A binder for this site must cover exposed hydrophobic side chains while accommodating the arginines, histidines, lysine and aspartate around them. The site is a mostly helical face of a DUF2218 domain-containing protein from Actinoalloteichus, and the binder is an antibody Fv. Every structure and outcome here is a prediction, with no binding measurements behind it.

Target: MTELISDHGGHESRAFVPTHRAARYAKQLTNHFGHRVDAEWHEPVGTVRFGEGGVAVLTAEEGGLRMVATAPGSEGLATVERVVGDHLLKFATQDELRVEWVRTP

Starting Fv: VH: EVQLQQSGPELVKPGASVKMSCKASGYTSDIDESHWVKQKPGQGLEWIGFIDIDDIIFKYNEKFKGKATLTSDKSSSTAYMELSSLTSKDSAVYYCARYEWGPNSRFYWGQGTTLTVSS VL: DVLMTQTPLSLPVSLGDQASISCRSSQSLVDSDGNTWLEWYLQKPGQSPKLLIYKASNRASGVPDRFSGSGSGTDFTLKISRVEAEDLGVYYCFQTLQAPFTFGGGTKLEIK

H: and L: mark heavy- and light-chain residues, numbered sequentially along each chain, and unprefixed residues belong to the target. Each variant is built on and compared with the parent, the best design up to that point.

## Variant 1

H:Phe50Gln changes a CDR-H2 ring lying against Arg36, and H:Tyr99Pro a CDR-H3 residue that grazes it. Predicted binding is sharply reduced, and no reliable pose emerges. Losing an aromatic partner for the arginine may be responsible, as may proline's constraint on the loop.

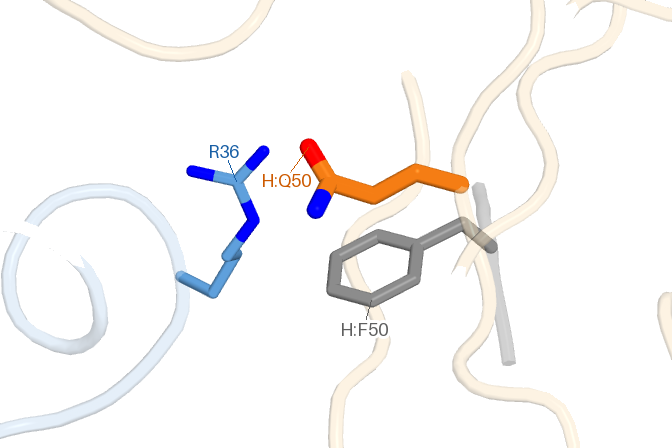
H:Phe50Gln beside Arg36, with the old side chain gray, the new one orange and the target blue. These views use one predicted model apiece and draw its polar contacts as dashes; only those that persist from model to model count as bonds in the text.

## Variant 2

H:Glu33Gln neutralizes CDR-H1's salt-bridge partner for Arg36, while H:Ile57Leu reshapes a CDR-H2 side chain touching Phe33, Val37 and Phe50. The pair greatly reduces predicted binding and leaves the pose uncertain. The missing charge is the likelier cause, though neither mutation is tested alone.

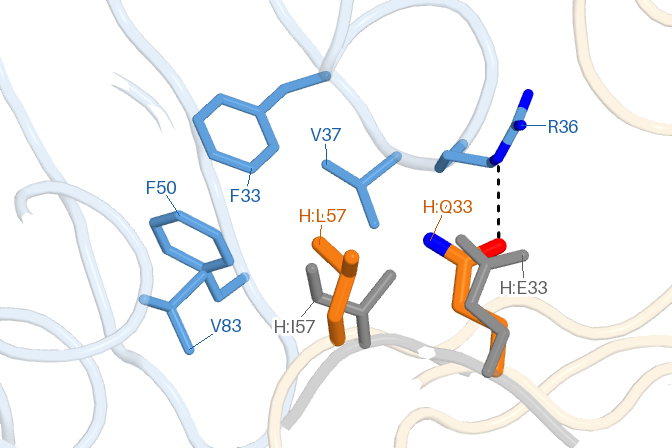
H:Ile57Leu and H:Glu33Gln with Phe33, Arg36, Val37, Phe50 and Val83.

## Variant 3

H:Trp101Arg replaces the CDR-H3 ring resting on His32, Phe33 and His87, and L:Leu97Glu alters a CDR-L3 residue at the edge of His35. Predicted binding is reduced, with no dependable pose. Arginine may be unwelcome near Arg36 and Lys90, but the glutamate could also contribute.

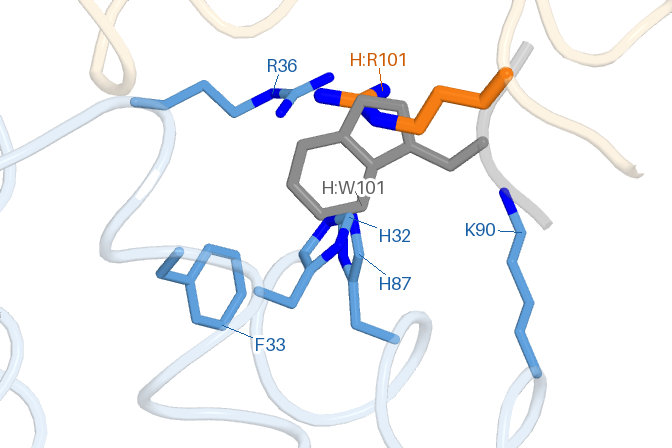
H:Trp101Arg among His32, Phe33, Arg36, His87 and Lys90.

## Variant 4

H:Ile57Pro changes the contact with Phe33, Val37 and Phe50, and L:Ser32Arg replaces a CDR-L1 serine hydrogen-bonded to Asn31. Predicted binding is reduced, and the model cannot place the Fv with confidence. Proline may reach the hydrophobic patch poorly, or arginine may crowd Asn31.

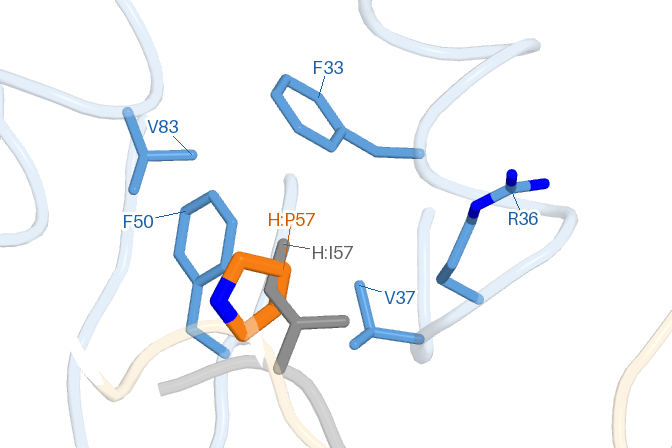
H:Ile57Pro with Phe33, Arg36, Val37, Phe50 and Val83.

## Variant 5

L:Gln98Lys and L:Ala99Pro alter CDR-L3 neighbors that only brush His35. Predicted binding is improved, and this becomes the parent. Both new residues remain peripheral, the proline now also skimming Arg36, but L:Asp31 and L:Trp37 gain hydrogen bonds to His35. The benefit may be indirect, through a loop shape that seats the light chain better.

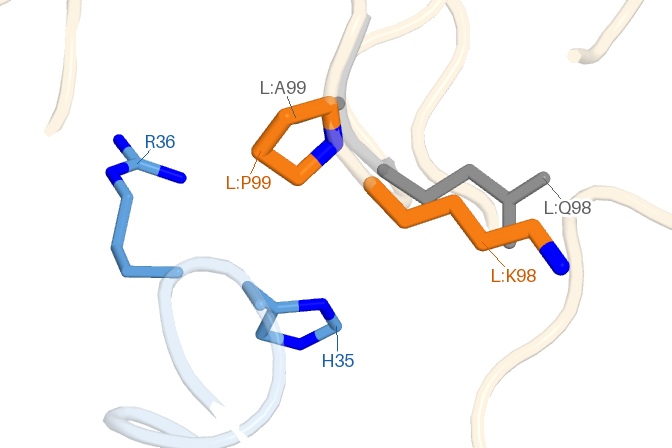
L:Ala99Pro and L:Gln98Lys near His35 and Arg36.

## Variant 6

H:Ile31Thr changes a CDR-H1 residue with no stable target contact. H:Ile56Leu changes one in CDR-H2 nestled against Phe50, Gly53, Thr79 and Val80. Predicted binding is greatly improved, and both carry forward.

The threonine meets Asp86, His87 and Lys90, while the leucine keeps isoleucine's partners and adds Val83. H:Asp30 also reaches Asp86, although H:Asp54 now sits near that like charge and L:Trp37 loses its hydrogen bond. Leucine's branching may fill the hydrophobic patch better, but the two effects cannot be separated.

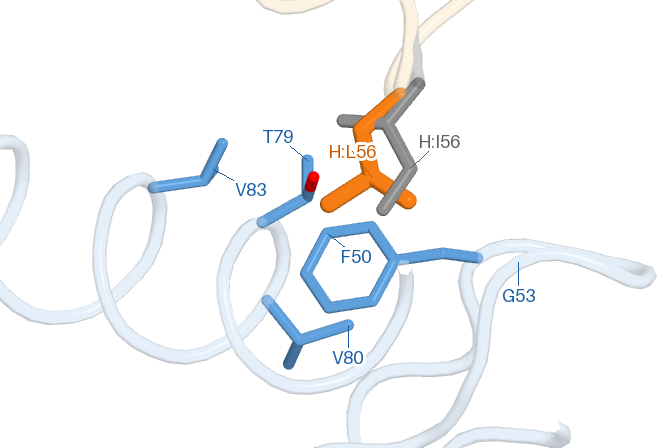
H:Ile56Leu against Phe50, Gly53, Thr79, Val80 and Val83.

## Variant 7

H:Asp54Tyr replaces a CDR-H2 residue that forms a salt bridge with Arg82, touches Val83 and lies near Asp86. H:Ile57Met replaces one currently touching Phe33, Arg36 and Phe50. The pair improves predicted binding, giving a new parent.

Tyrosine lies against Arg82 and Val83, methionine meets Phe33, Val37 and Phe50, and L:Pro99 settles against Arg36. Relief of repulsion from Asp86 may offset the lost salt bridge, and flexible methionine plausibly suits its nonpolar neighbors.

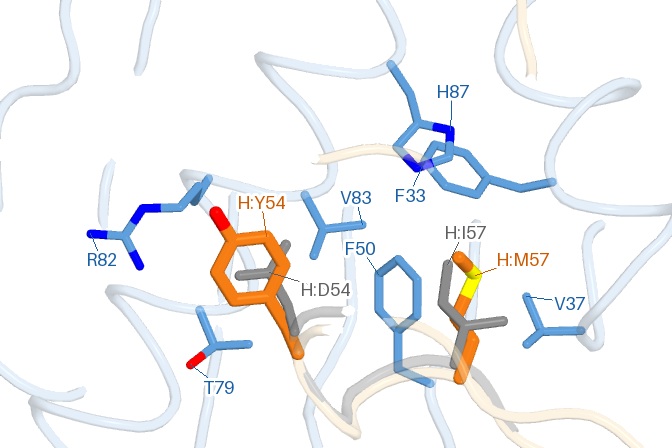
H:Ile57Met and H:Asp54Tyr with Phe33, Val37, Phe50, Arg82 and Val83.

## Variant 8

H:Leu56Asn puts an amide where leucine contacts Phe50, Gly53, Thr79, Val80 and Val83. L:Phe101Tyr adds a hydroxyl to a CDR-L3 ring against Arg36. Predicted binding is strongly reduced, without a trustworthy pose. Burying an amide on a largely nonpolar surface is probably costly, and the hydroxyl's share is unknown.

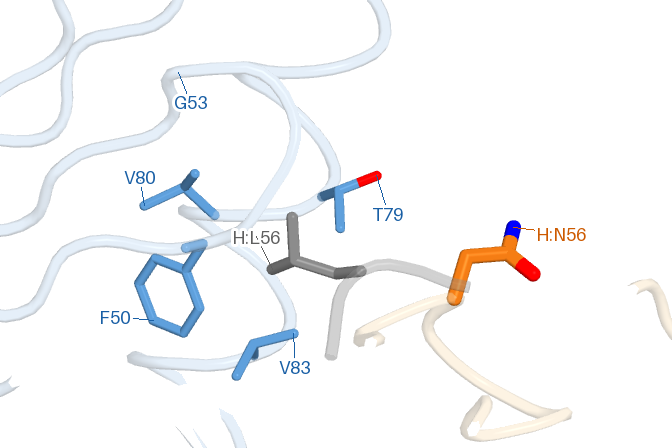
H:Leu56Asn with Phe50, Gly53, Thr79, Val80 and Val83.

## Variant 9

H:Met57Trp enlarges the residue touching Phe33, Val37 and Phe50, and L:Ser32Glu puts a charge on a hydrogen-bond partner of Asn31. Together they sharply reduce predicted binding. Glutamate keeps the bond, but tryptophan trades Phe33 for Arg36, H:Tyr54 leaves Val83, and H:Thr31 slips from Asp86. The bulky ring may displace the heavy-chain loops.

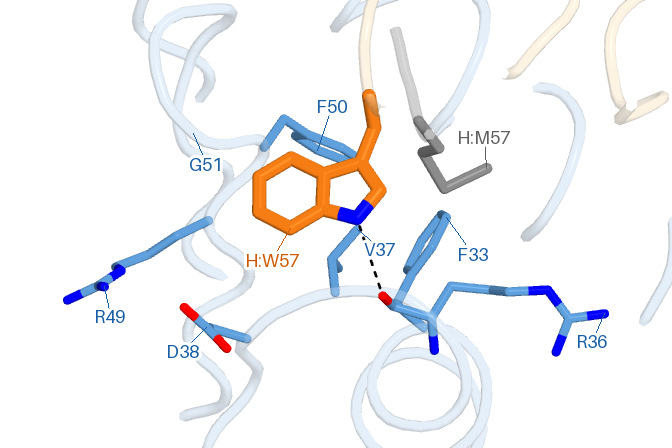
H:Met57Trp with Phe33, Arg36, Val37, Phe50 and neighboring residues.

## Variant 10

H:Thr31Tyr replaces the contact with Asp86, His87 and Lys90, and L:Asp31Tyr a CDR-L1 residue hydrogen-bonded to His35. Predicted binding is reduced. The heavy-chain tyrosine retains only His87. The light-chain one still touches His35 but bonds to the Asn31 backbone instead. Smaller side chains may fit these spots better.

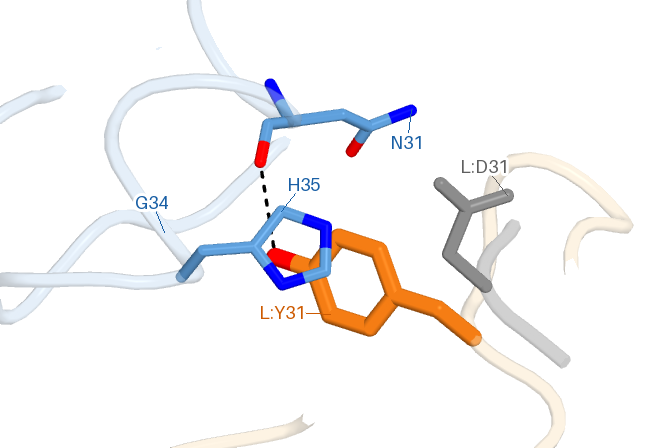
L:Asp31Tyr beside Asn31, Gly34 and His35.

## Variant 11

H:Leu56Phe brings a ring to the patch running from Phe50 to Val83. L:Leu97Arg changes a residue with a backbone hydrogen bond to His35. Predicted binding is much reduced. Arginine preserves that bond and leans on His35, while L:Pro99 moves from Arg36 to His35 and phenylalanine misses Val83. Poor ring fit or a shifted CDR-L3 could be responsible, though such modest contact changes hardly explain so large a loss.

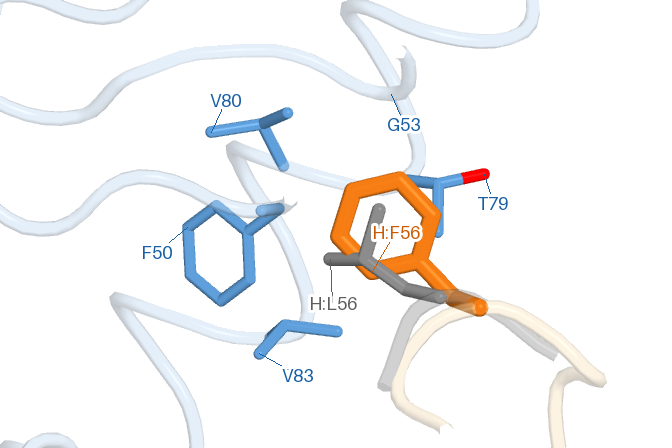
H:Leu56Phe with Phe50, Gly53, Thr79, Val80 and Val83.

## Variant 12

H:Asp52Val changes a CDR-H2 residue in glancing contact with Val83, and H:Leu56Asn again replaces the leucine on the hydrophobic patch. Predicted binding is heavily reduced, and the pose is unresolved. A similar loss with a different partner mutation strengthens the case against asparagine here.

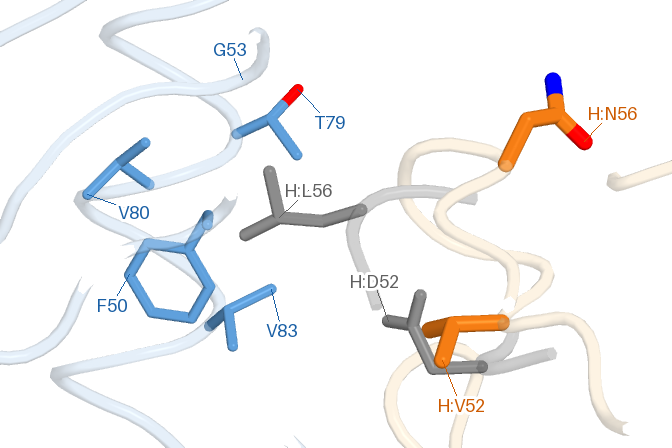
H:Leu56Asn and H:Asp52Val, laid onto the parent's pose, with Phe50, Gly53, Thr79, Val80 and Val83.

## Variant 13

H:Thr31Ile restores the original residue where threonine meets Asp86, His87 and Lys90. H:Trp101Pro removes a ring now touching His32, Arg36 and His87. Predicted binding is essentially unchanged, so the parent stays.

Isoleucine keeps threonine's contacts, and proline holds His32 and His87. H:Glu100 gains a salt bridge to Lys90 as H:Ser29 loses its hydrogen bond there. Neither threonine nor tryptophan appears essential, although opposing effects could cancel.

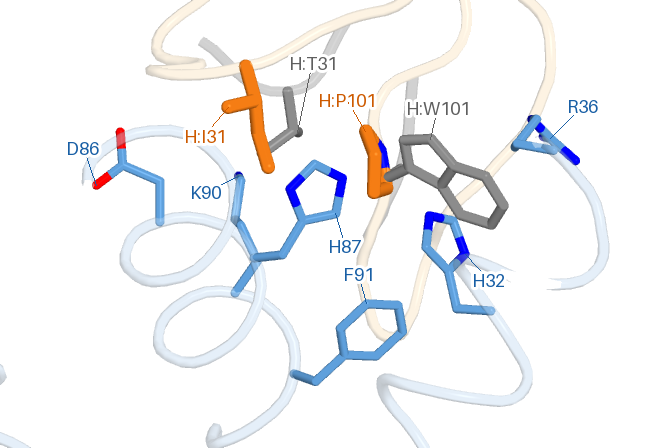
H:Trp101Pro and H:Thr31Ile with His32, Arg36, Asp86, His87 and Lys90.

## Variant 14

L:Pro99Glu and L:Phe101His replace CDR-L3 side chains that both rest against Arg36. The result is greatly reduced predicted binding. The new residues only skim His35 and Arg36, and a new hydrogen bond from H:Tyr54 to Asp86 does not compensate. Glutamate forms no salt bridge, suggesting that close packing against the arginine matters more here than added charge.

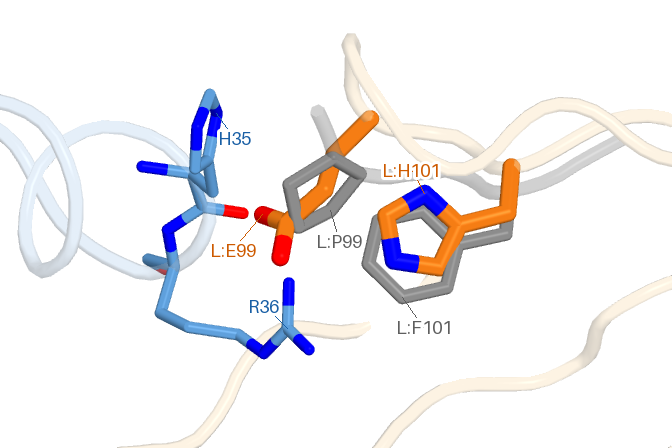
L:Pro99Glu and L:Phe101His near His35 and Arg36.

## Variant 15

H:Phe50Val shrinks the ring beside Arg36, and H:Leu56His puts a polar ring on the patch around Phe50 and Val80. Predicted binding is sharply reduced. The pose shifts, leaving valine only marginally in touch with His35 and Arg36 and histidine without lasting contact. New bonds from H:Asp32 to Lys90 and H:Glu33 to His35 apparently cannot replace the lost packing.

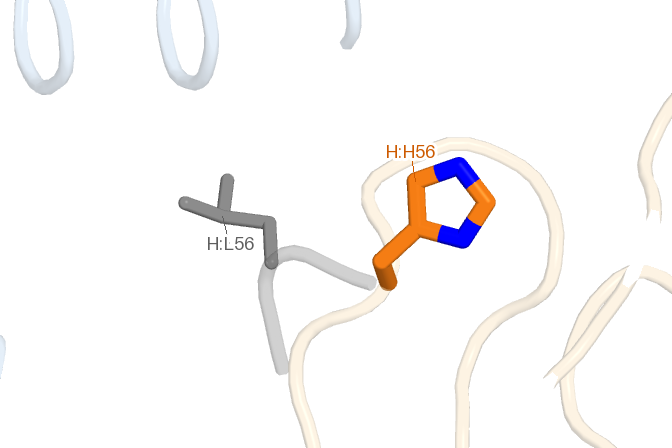
H:Leu56His, with the parent laid onto the new pose and no target residue close enough to draw.

## Variant 16

H:Trp101Leu replaces the ring contacting His32, Arg36 and His87, and H:Gly102Glu adds a side chain where CDR-H3 just reaches Lys90. Predicted binding is about unchanged, and the parent is retained. Leucine touches His32, His87, Lys90 and Phe91, glutamate also meets Phe91, and L:Asp31 gains a hydrogen bond to Asn31. These contacts may make up for the missing ring.

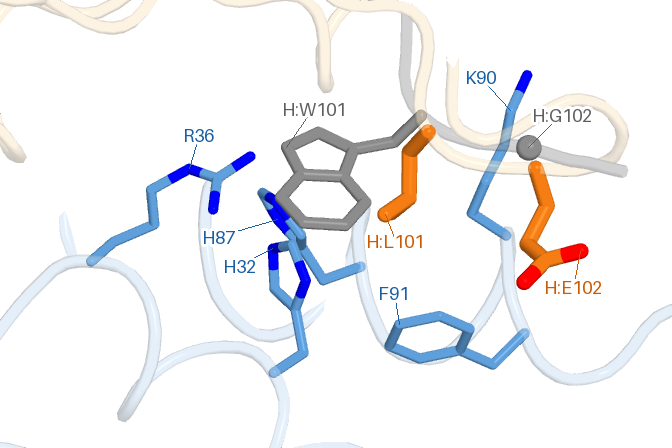
H:Trp101Leu and H:Gly102Glu with His32, Arg36, His87, Lys90 and Phe91.

## The resulting design

Variant 7 is the best overall, with a confidently modelled interface and predicted binding greatly improved over the start. It carries H:Ile31Thr, H:Asp54Tyr, H:Ile56Leu, H:Ile57Met, L:Gln98Lys and L:Ala99Pro.

Final Fv: VH: EVQLQQSGPELVKPGASVKMSCKASGYTSDTDESHWVKQKPGQGLEWIGFIDIYDLMFKYNEKFKGKATLTSDKSSSTAYMELSSLTSKDSAVYYCARYEWGPNSRFYWGQGTTLTVSS VL: DVLMTQTPLSLPVSLGDQASISCRSSQSLVDSDGNTWLEWYLQKPGQSPKLLIYKASNRASGVPDRFSGSGSGTDFTLKISRVEAEDLGVYYCFQTLKPPFTFGGGTKLEIK

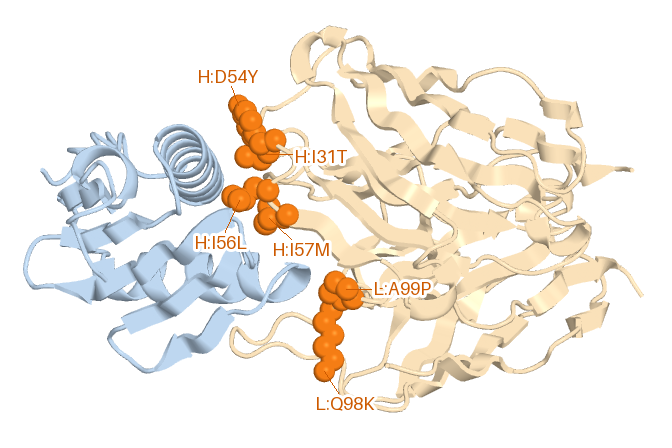
The final complex, with the target pale blue, the binder pale orange and side chains that differ from the start as orange spheres.

## What the target wants

Because the mutations come in pairs, preferences at single positions are inferences. The predictions favor nonpolar CDR-H2 side chains of moderate size: H:Leu56 against Phe50, Val80 and Val83, and H:Met57 against Phe33, Val37 and Phe50. Beside them, H:Tyr54 covers Arg82 and Val83 without bringing negative charge toward Asp86.

They also favor enclosing Arg36 with the carboxylate of H:Glu33 and the rings of H:Phe50, L:Pro99 and L:Phe101. His35 and Asn31 take hydrogen bonds from the light chain, including the small polar L:Asp31 and L:Ser32. Near His87 there is more latitude, with threonine or isoleucine at H:31 and tryptophan, leucine or proline at H:101 appearing in comparable designs.

The predictions argue against polar or aromatic residues at H:56, tryptophan or proline at H:57, arginine at H:101, tyrosine at H:31 or L:31, and stripping away the charge or rings around Arg36.